Researcher: The target is a TonB C-terminal domain-containing protein from Spirosoma pollinicola: MNPFGTYLRQNMKYPQAARQAQKEGKVFVNFIVNERGGIEEARVLKSLDSELDAEAVRLVQRMPAWTPGKVNGSVVACRYNLPIPFDL

The starting antibody Fv, numbered sequentially along each chain, is: VH: QVQLVQSGAEVKKPGASVKLSCKASGFTLADYTISWVRQAPGQGLEWMGEIILPFGTTNYAQKFQGRVTITADTSTSTAYMELSSLRSEDTAVYYCARFNQLVVRRSSSSESLDFGSWGQGTLVTVSS VL: DIQMTQSPSSLSASVGDKVTITCHASQGIDNELAWYQQKPGKAPKPLIYAASRLESGVPSRFSGGGSGADYTLTISSLQPEDFATYYCQQLIYEDKTFGQGTKVEIK

This is the structural model for those sequences.
Amino acid sequence: MNPFGTYLRQNMKYPQAARQAQKEGKVFVNFIVNERGGIEEARVLKSLDSELDAEAVRLVQRMPAWTPGKVNGSVVACRYNLPIPFDL
Amino acid sequence: QVQLVQSGAEVKKPGASVKLSCKASGFTLADYTISWVRQAPGQGLEWMGEIILPFGTTNYAQKFQGRVTITADTSTSTAYMELSSLRSEDTAVYYCARFNQLVVRRSSSSESLDFGSWGQGTLVTVSS
Amino acid sequence: DIQMTQSPSSLSASVGDKVTITCHASQGIDNELAWYQQKPGKAPKPLIYAASRLESGVPSRFSGGGSGADYTLTISSLQPEDFATYYCQQLIYEDKTFGQGTKVEIK
């Protein structure tokens, strides 16, 4: 099971104006998963639409504690650049 | 210590599919991102796609969207790439590579930033 | 997709020369750029990550620089073992594209 995909499906609130305008695509969000699995410094790197951007950041910021990154089995804080897909 | 060992060379006819494997050792596959990169004879490197295992997500280059599927089996520490509807221009050496996300903070005095480790490459020849 | 353009496509130089290879991204990539060395019949070898940080075991004659959309790889004093093709790669976006390569030949 892909828990990130499940999280997105269960928690995405597709902005209504964007849905009516049939805006689709990906918002790229840069963020840190810290050593405790918390999310830090979430920001948009590649904008799609102001409302979709805001929803993408909200989704990332509200993630429950996530699996920390690891180097050779030791937890480390890692920066990720992930697309958040908005598909109708 | 870190190793990526790829499956052997393949010869395929146009229209077929190929599924290549990449066995990881010396690290926990589930913690990393695995990319697939190809190189046609005499040509440059071409990124095909990745699986970001900590998030269970895949990204594919637009050129390969719809023809490439990247998967992994963490219980056998093996990543896979399947390319369908093969054409002669798909003749290339296919590499798997480990790419880490950027480590931003250290918990000790000496931190080694992980760099890409590459498999040895797998030649896929597509000929009629 | 991000286009990565290297210059020059090839060059010839003498041992001891300073060599500079450039990489231009079609949009800013925020220093998320790597450089690789590839010799014939071998997998690429990482040299530089994060635009300017040297990979472990890479000789100090290699250096990376630049920012935004424009980056460089410099070899301060070319050695015979530096005969290879060099690639840049952006790592910021999902398509993680490579430059087309620069072949460095020793005279």

Modeller: All the complexes here are modelled, so both structures and binding outcomes are predictions rather than measurements.

Researcher: Would the VH I52M+N100S variant bind the target less well than the starting design?

Modeller: No, it is predicted to bind better, and it becomes the baseline. In CDR-H2, VH Ile52 only grazes target Leu82, whereas the longer, more flexible methionine packs against it. Neither asparagine nor serine at VH 100, in CDR-H3, makes a lasting contact. Better hydrophobic packing is a plausible explanation, but the changes come together, so neither can take the credit alone.

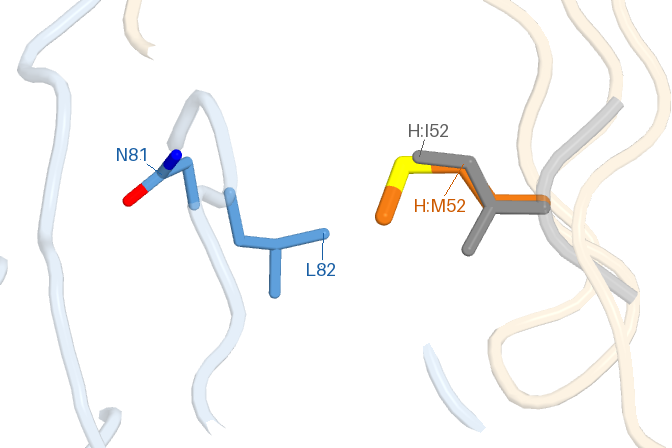
VH I52M beside target Asn81 and Leu82, with the old side chain gray, the new one orange and target residues blue. Only one of the repeated predictions is pictured each time, with dashes for its possible hydrogen bonds; some don't hold up in repeat predictions, and the text doesn't count them.

Researcher: Evaluate VH D31S: better binder, worse binder, or equivalent?

Modeller: A worse binder, by prediction. VH Asp31, in CDR-H1, only brushes target Thr67 and Lys70. Serine forms hydrogen bonds with target Thr67, Pro68 and Tyr80, but the antibody shifts, losing the backbone bonds from VH Pro54 to target Trp66 and from VH Leu102 to target Arg79. The local gains apparently don't make up for that.

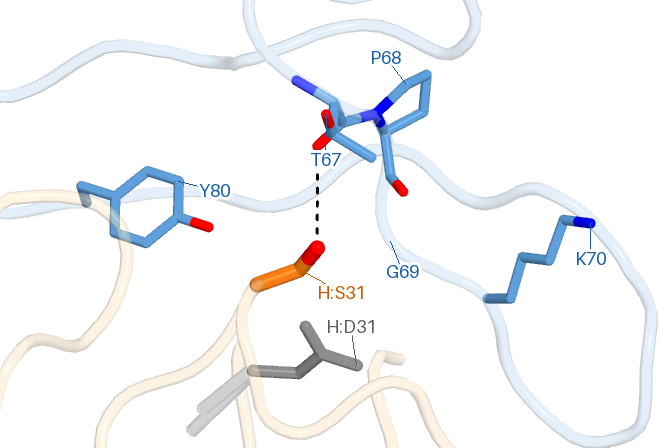
VH D31S with target Thr67, Pro68, Gly69, Lys70 and Tyr80.

Researcher: I'm worried VL E32Q might wreck binding. Should I be?

Modeller: No, it seems to leave predicted binding alone, and the baseline stays. VL Glu32, in CDR-L1, hydrogen-bonds to target Asn30 and Asn81, while the neutral glutamine rests against target Arg79. The backbone pairing with that arginine also passes from VH Leu102 to VH Gln101. These exchanges may roughly cancel, suggesting the charge isn't essential here.

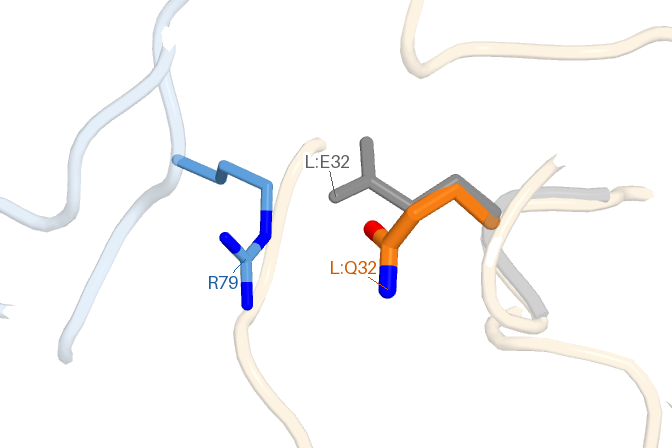
VL E32Q near target Arg79, with the old binder laid onto the new pose.

Researcher: Would VH D31L bind less well than the baseline?

Modeller: Yes, it is expected to bind less well. Where aspartate makes only glancing contact, leucine packs against target Thr67 and Gly69, and its backbone bonds to target Tyr80. But the pose moves again, and VH Pro54 loses its bond to target Trp66. Since a small polar residue and a larger hydrophobic one both fall short, the negative charge near target Lys70 may be what matters.

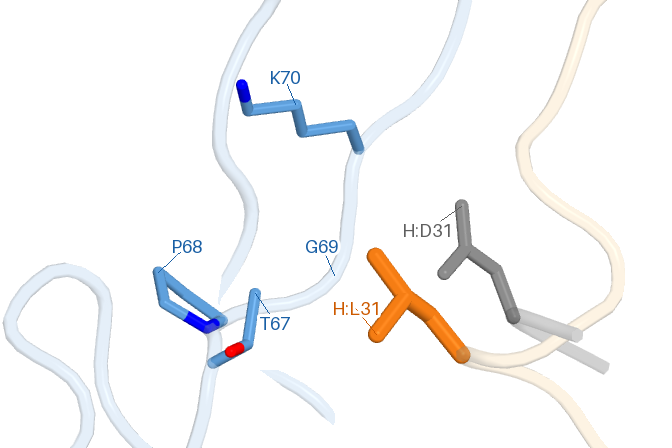
VH D31L with target Thr67, Pro68, Gly69 and Lys70.

Researcher: How does VH L102P rate: better, worse, or equivalent?

Modeller: Better in the prediction, so it joins the baseline. VH Leu102, in CDR-H3, packs on target Arg79 and pairs with its backbone. Proline, which has no backbone NH to donate, sits against target Val71 instead. Elsewhere, VH Tyr32 gains contacts with target Lys70 and Gly73, and VH Asn59 bonds to the backbone of target Asn81, though some CDR-H3 packing is lost. The rigid ring may favor a loop shape that seats the whole antibody better.

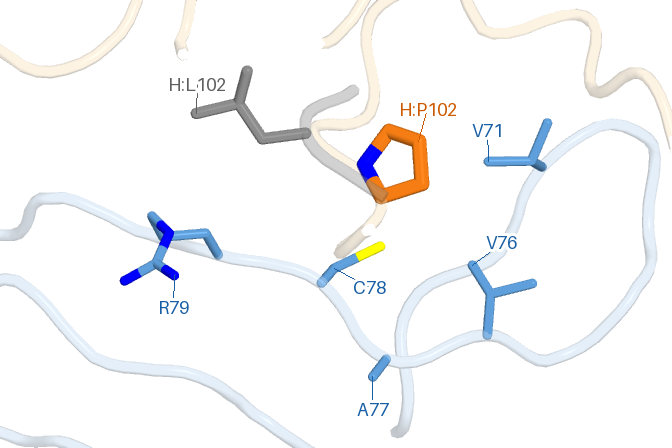
VH L102P with target Val71, Val76, Ala77, Cys78 and Arg79.

Researcher: Should I worry that VH F55G+G56Y might wreck binding?

Modeller: Yes, binding is predicted to worsen greatly. VH Phe55, in CDR-H2, nestles among target Phe4, Phe31, Met63, Trp66, Tyr80 and Leu82, and glycine leaves just a faint contact with Trp66. The backbone of VH Gly56 bonds to target Asn2, whereas tyrosine merely skims that end of the target. Emptying the hydrophobic pocket is the likely cost, though the two changes aren't separated.

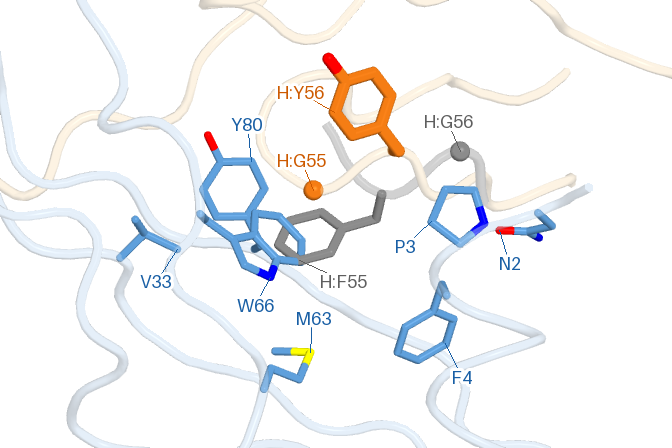
VH F55G+G56Y with target residues including Asn2, Phe4, Met63, Trp66 and Tyr80.

Researcher: With VH Pro102 now in place, would VH D31S bind less well than the baseline?

Modeller: Yes, the prediction is again weaker binding. In this baseline, VH Asp31 packs against target Lys70 and forms a salt bridge with it. Serine gives that up for a backbone bond to target Tyr80, the pose shifts, and VH Tyr32 loses its hold on target Lys70 and Gly73. That supports the idea that the charge helps position CDR-H1.

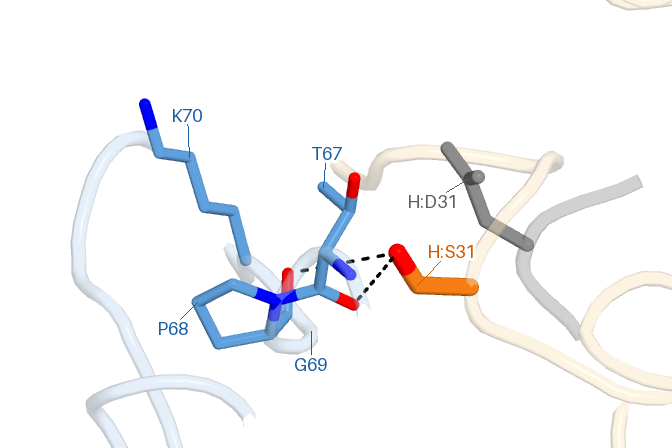
VH D31S with target Thr67, Pro68, Gly69 and Lys70.

Researcher: Evaluate VH P102L+D114G: better, worse, or equivalent?

Modeller: Worse, as modelled. VH Leu102 recovers its contacts with target Arg79 in place of proline's with target Val71. At VH 114, also in CDR-H3, aspartate lies against target Asn72, but glycine has no stable partner. The antibody shifts, and the contacts VH Tyr32 and Asn59 gained with proline disappear. This fits the earlier preference for proline, leaving the glycine's own effect unclear.

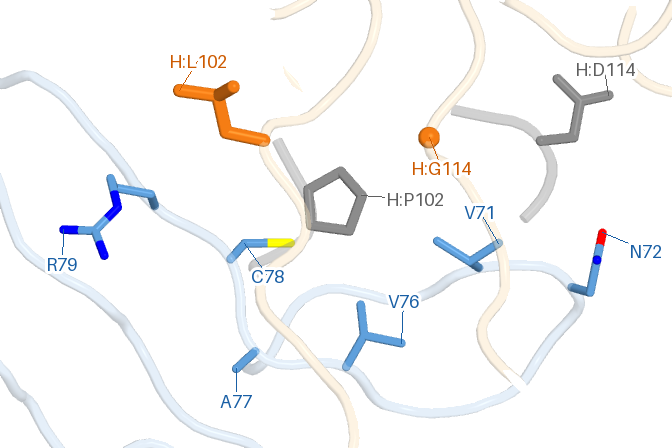
VH P102L+D114G with target residues including Val71, Asn72 and Arg79.

Researcher: I'm worried about what VH F55Y might do to binding. Should I be?

Modeller: Yes, predicted binding is far worse. Phenylalanine fills the pocket around target Phe31, Met63 and Trp66, but with tyrosine the antibody has no reliable placement, so I can't describe new contacts. The added hydroxyl may lack room or a hydrogen-bonding partner there. Taken with the glycine variant, this suggests the pocket needs a close, nonpolar fit.

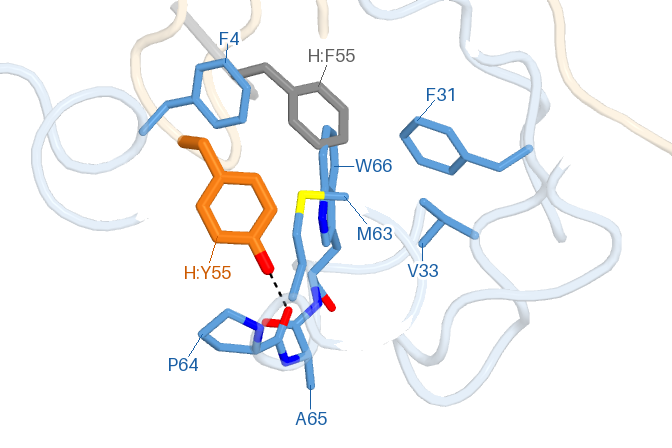
VH F55Y with target residues including Phe4, Phe31, Met63 and Trp66.

Researcher: Would VH R105G bind less well than the baseline?

Modeller: Yes, much less well by prediction. VH Arg105, in CDR-H3, forms salt bridges with target Glu35 and Glu40 and packs on target Ala77. The glycine variant yields no trustworthy bound arrangement. Losing the positive charge beside that acidic patch probably matters, and glycine may also loosen this long loop.

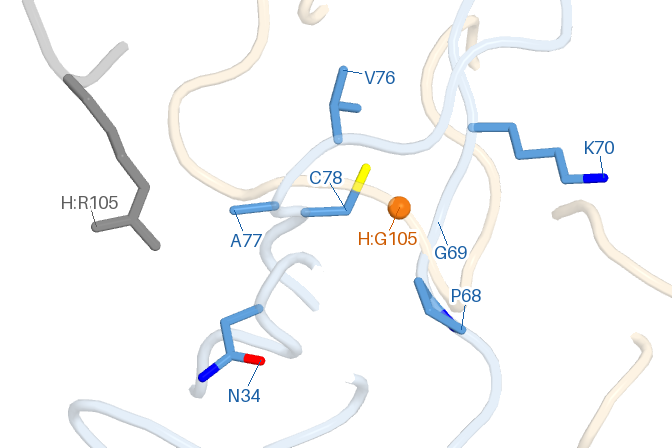
VH R105G laid onto the earlier design's pose, with target residues including Asn34, Val76, Ala77 and Cys78.

Researcher: And VL I92L: better binder, worse binder, or equivalent?

Modeller: A better binder in the models, and it is carried into the baseline. VL Ile92, in CDR-L3, packs on target Leu45 while its backbone bonds to target Asn81. Leucine keeps both contacts and adds a backbone bond to target Asn30. Moving the side chain's branch away from the backbone may let the loop settle closer while staying hydrophobic.

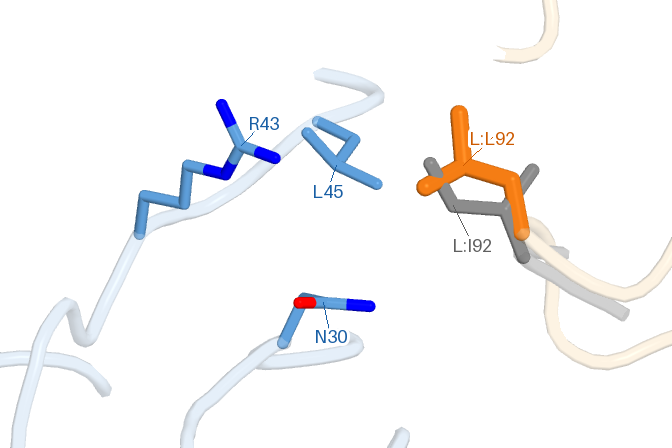
VL I92L with target Asn30, Arg43 and Leu45.

Researcher: Is there reason to fear that VH V103T might wreck binding?

Modeller: Yes, binding is expected to drop sharply. In the baseline, VH Val103 in CDR-H3 packs against target Ile32, Ala77 and Cys78 and pairs with the backbone of Ala77. Threonine is left only grazing target Arg79 and Tyr80. It has nearly valine's shape, so the likely problem is a hydroxyl replacing a methyl on a nonpolar surface.

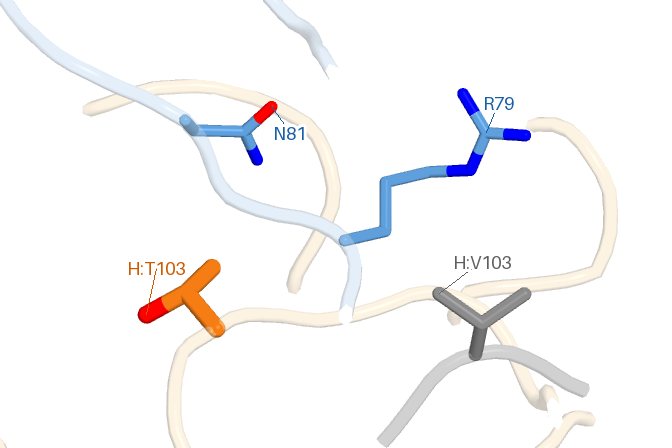
VH V103T near target Arg79 and Asn81, with the old binder laid onto the new pose.

Researcher: Would VH T57N bind less well than the baseline?

Modeller: Yes, its computed binding is weaker. VH Thr57, in CDR-H2, packs on the helix residue Phe4 of the target, while asparagine touches target Leu82 instead. Threonine's methyl group may suit the rim of this hydrophobic pocket better than an amide does, though the exchange of contacts doesn't settle the reason.

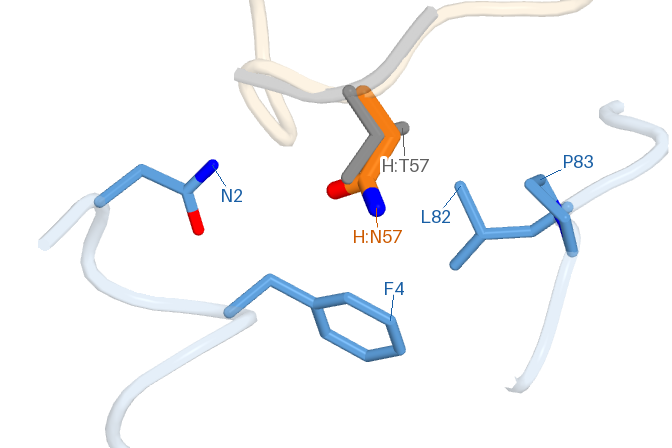
VH T57N with target Asn2, Phe4, Leu82 and Pro83.

Researcher: Evaluate VH S100Y+VL L92F: better, worse, or equivalent?

Modeller: Predicted to be worse. By now VH Ser100 bonds to the backbone of target Lys70. Tyrosine trades that for packing on target Val71 and Cys78, and VH Pro102 loses its contact with Val71. At VL 92, phenylalanine keeps target Leu45 and Asn81 and reaches Arg43, but loses leucine's bond to Asn30. Either ring could be too bulky, and this round can't tell which.

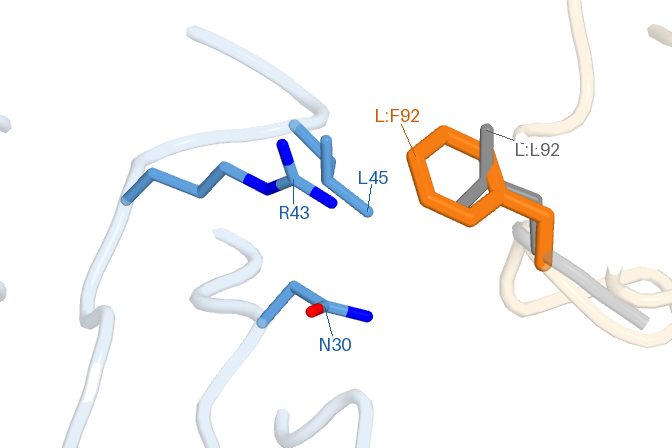
VL L92F with target Asn30, Arg43 and Leu45.

Researcher: I'm worried VL L92D might hurt binding. Should I be?

Modeller: Yes, a large loss is predicted. Aspartate forms a salt bridge with target Arg43, but gives up leucine's packing on target Leu45 and its backbone bonds to target Asn30 and Asn81. An exposed ion pair competes with water, and this one apparently can't replace a well-seated aliphatic side chain.

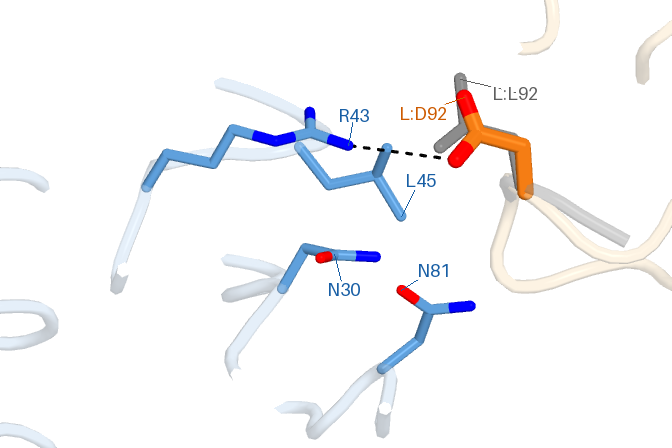
VL L92D with target Asn30, Arg43, Leu45 and Asn81.

Researcher: Would VH D31Q bind less well than the baseline?

Modeller: Yes, less well in the prediction. Glutamine still packs on target Lys70, as aspartate does, but it cannot form the salt bridge. Serine, leucine and glutamine all fare worse at VH 31, and their shared lack of a negative charge is the simplest explanation.

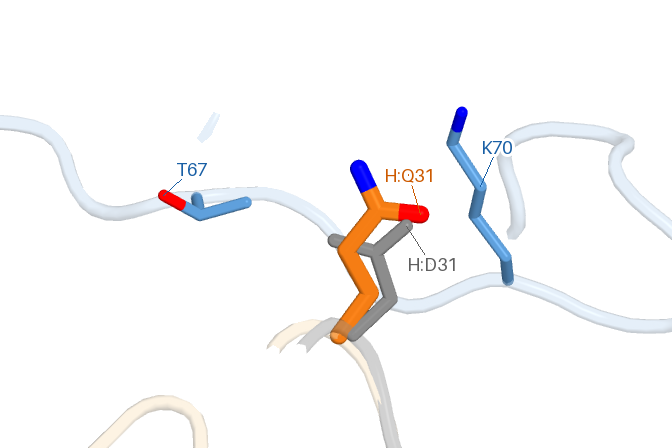
VH D31Q with target Thr67 and Lys70.

Researcher: Which design comes out best overall?

Modeller: The one carrying VH I52M+N100S+L102P and VL I92L. It is predicted to bind far better than the starting design, with a confidently modelled interface. Its sequence is: VH: QVQLVQSGAEVKKPGASVKLSCKASGFTLADYTISWVRQAPGQGLEWMGEIMLPFGTTNYAQKFQGRVTITADTSTSTAYMELSSLRSEDTAVYYCARFSQPVVRRSSSSESLDFGSWGQGTLVTVSS VL: DIQMTQSPSSLSASVGDKVTITCHASQGIDNELAWYQQKPGKAPKPLIYAASRLESGVPSRFSGGGSGADYTLTISSLQPEDFATYYCQQLLYEDKTFGQGTKVEIK

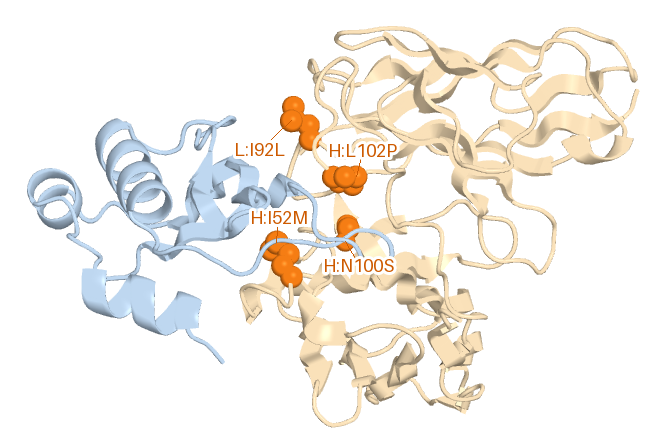
The whole final complex, with the target pale blue, the binder pale orange and side chains that differ from the start shown as orange spheres.

Researcher: So what does this target want from a binder?

Modeller: The predictions favor nonpolar side chains that fit closely. VH Phe55 fills the pocket of target Phe4, Phe31, Met63, Trp66, Tyr80 and Leu82, with VH Thr57 and Met52 alongside, although methionine's benefit is never isolated from that of VH Ser100. VH Val103 covers target Ile32, Ala77 and Cys78, VH Pro102 meets target Val71, and VL Leu92 packs on target Leu45 while bonding through its backbone to Asn30 and Asn81.

They also favor keeping a negative charge at VH 31, facing target Lys70, and arginine at VH 105, facing target Glu40. VL 32 appears more forgiving, since glutamine does about as well as glutamate.

They argue against adding a hydroxyl at VH 55 or 103, putting aspartate at VL 92, or stripping VH 105 to glycine. Paired changes also cast doubt on glycine at VH 55 and on aromatic rings at VH 100 and VL 92. A new contact is not in itself a predicted gain, especially when it displaces those already holding the antibody in place.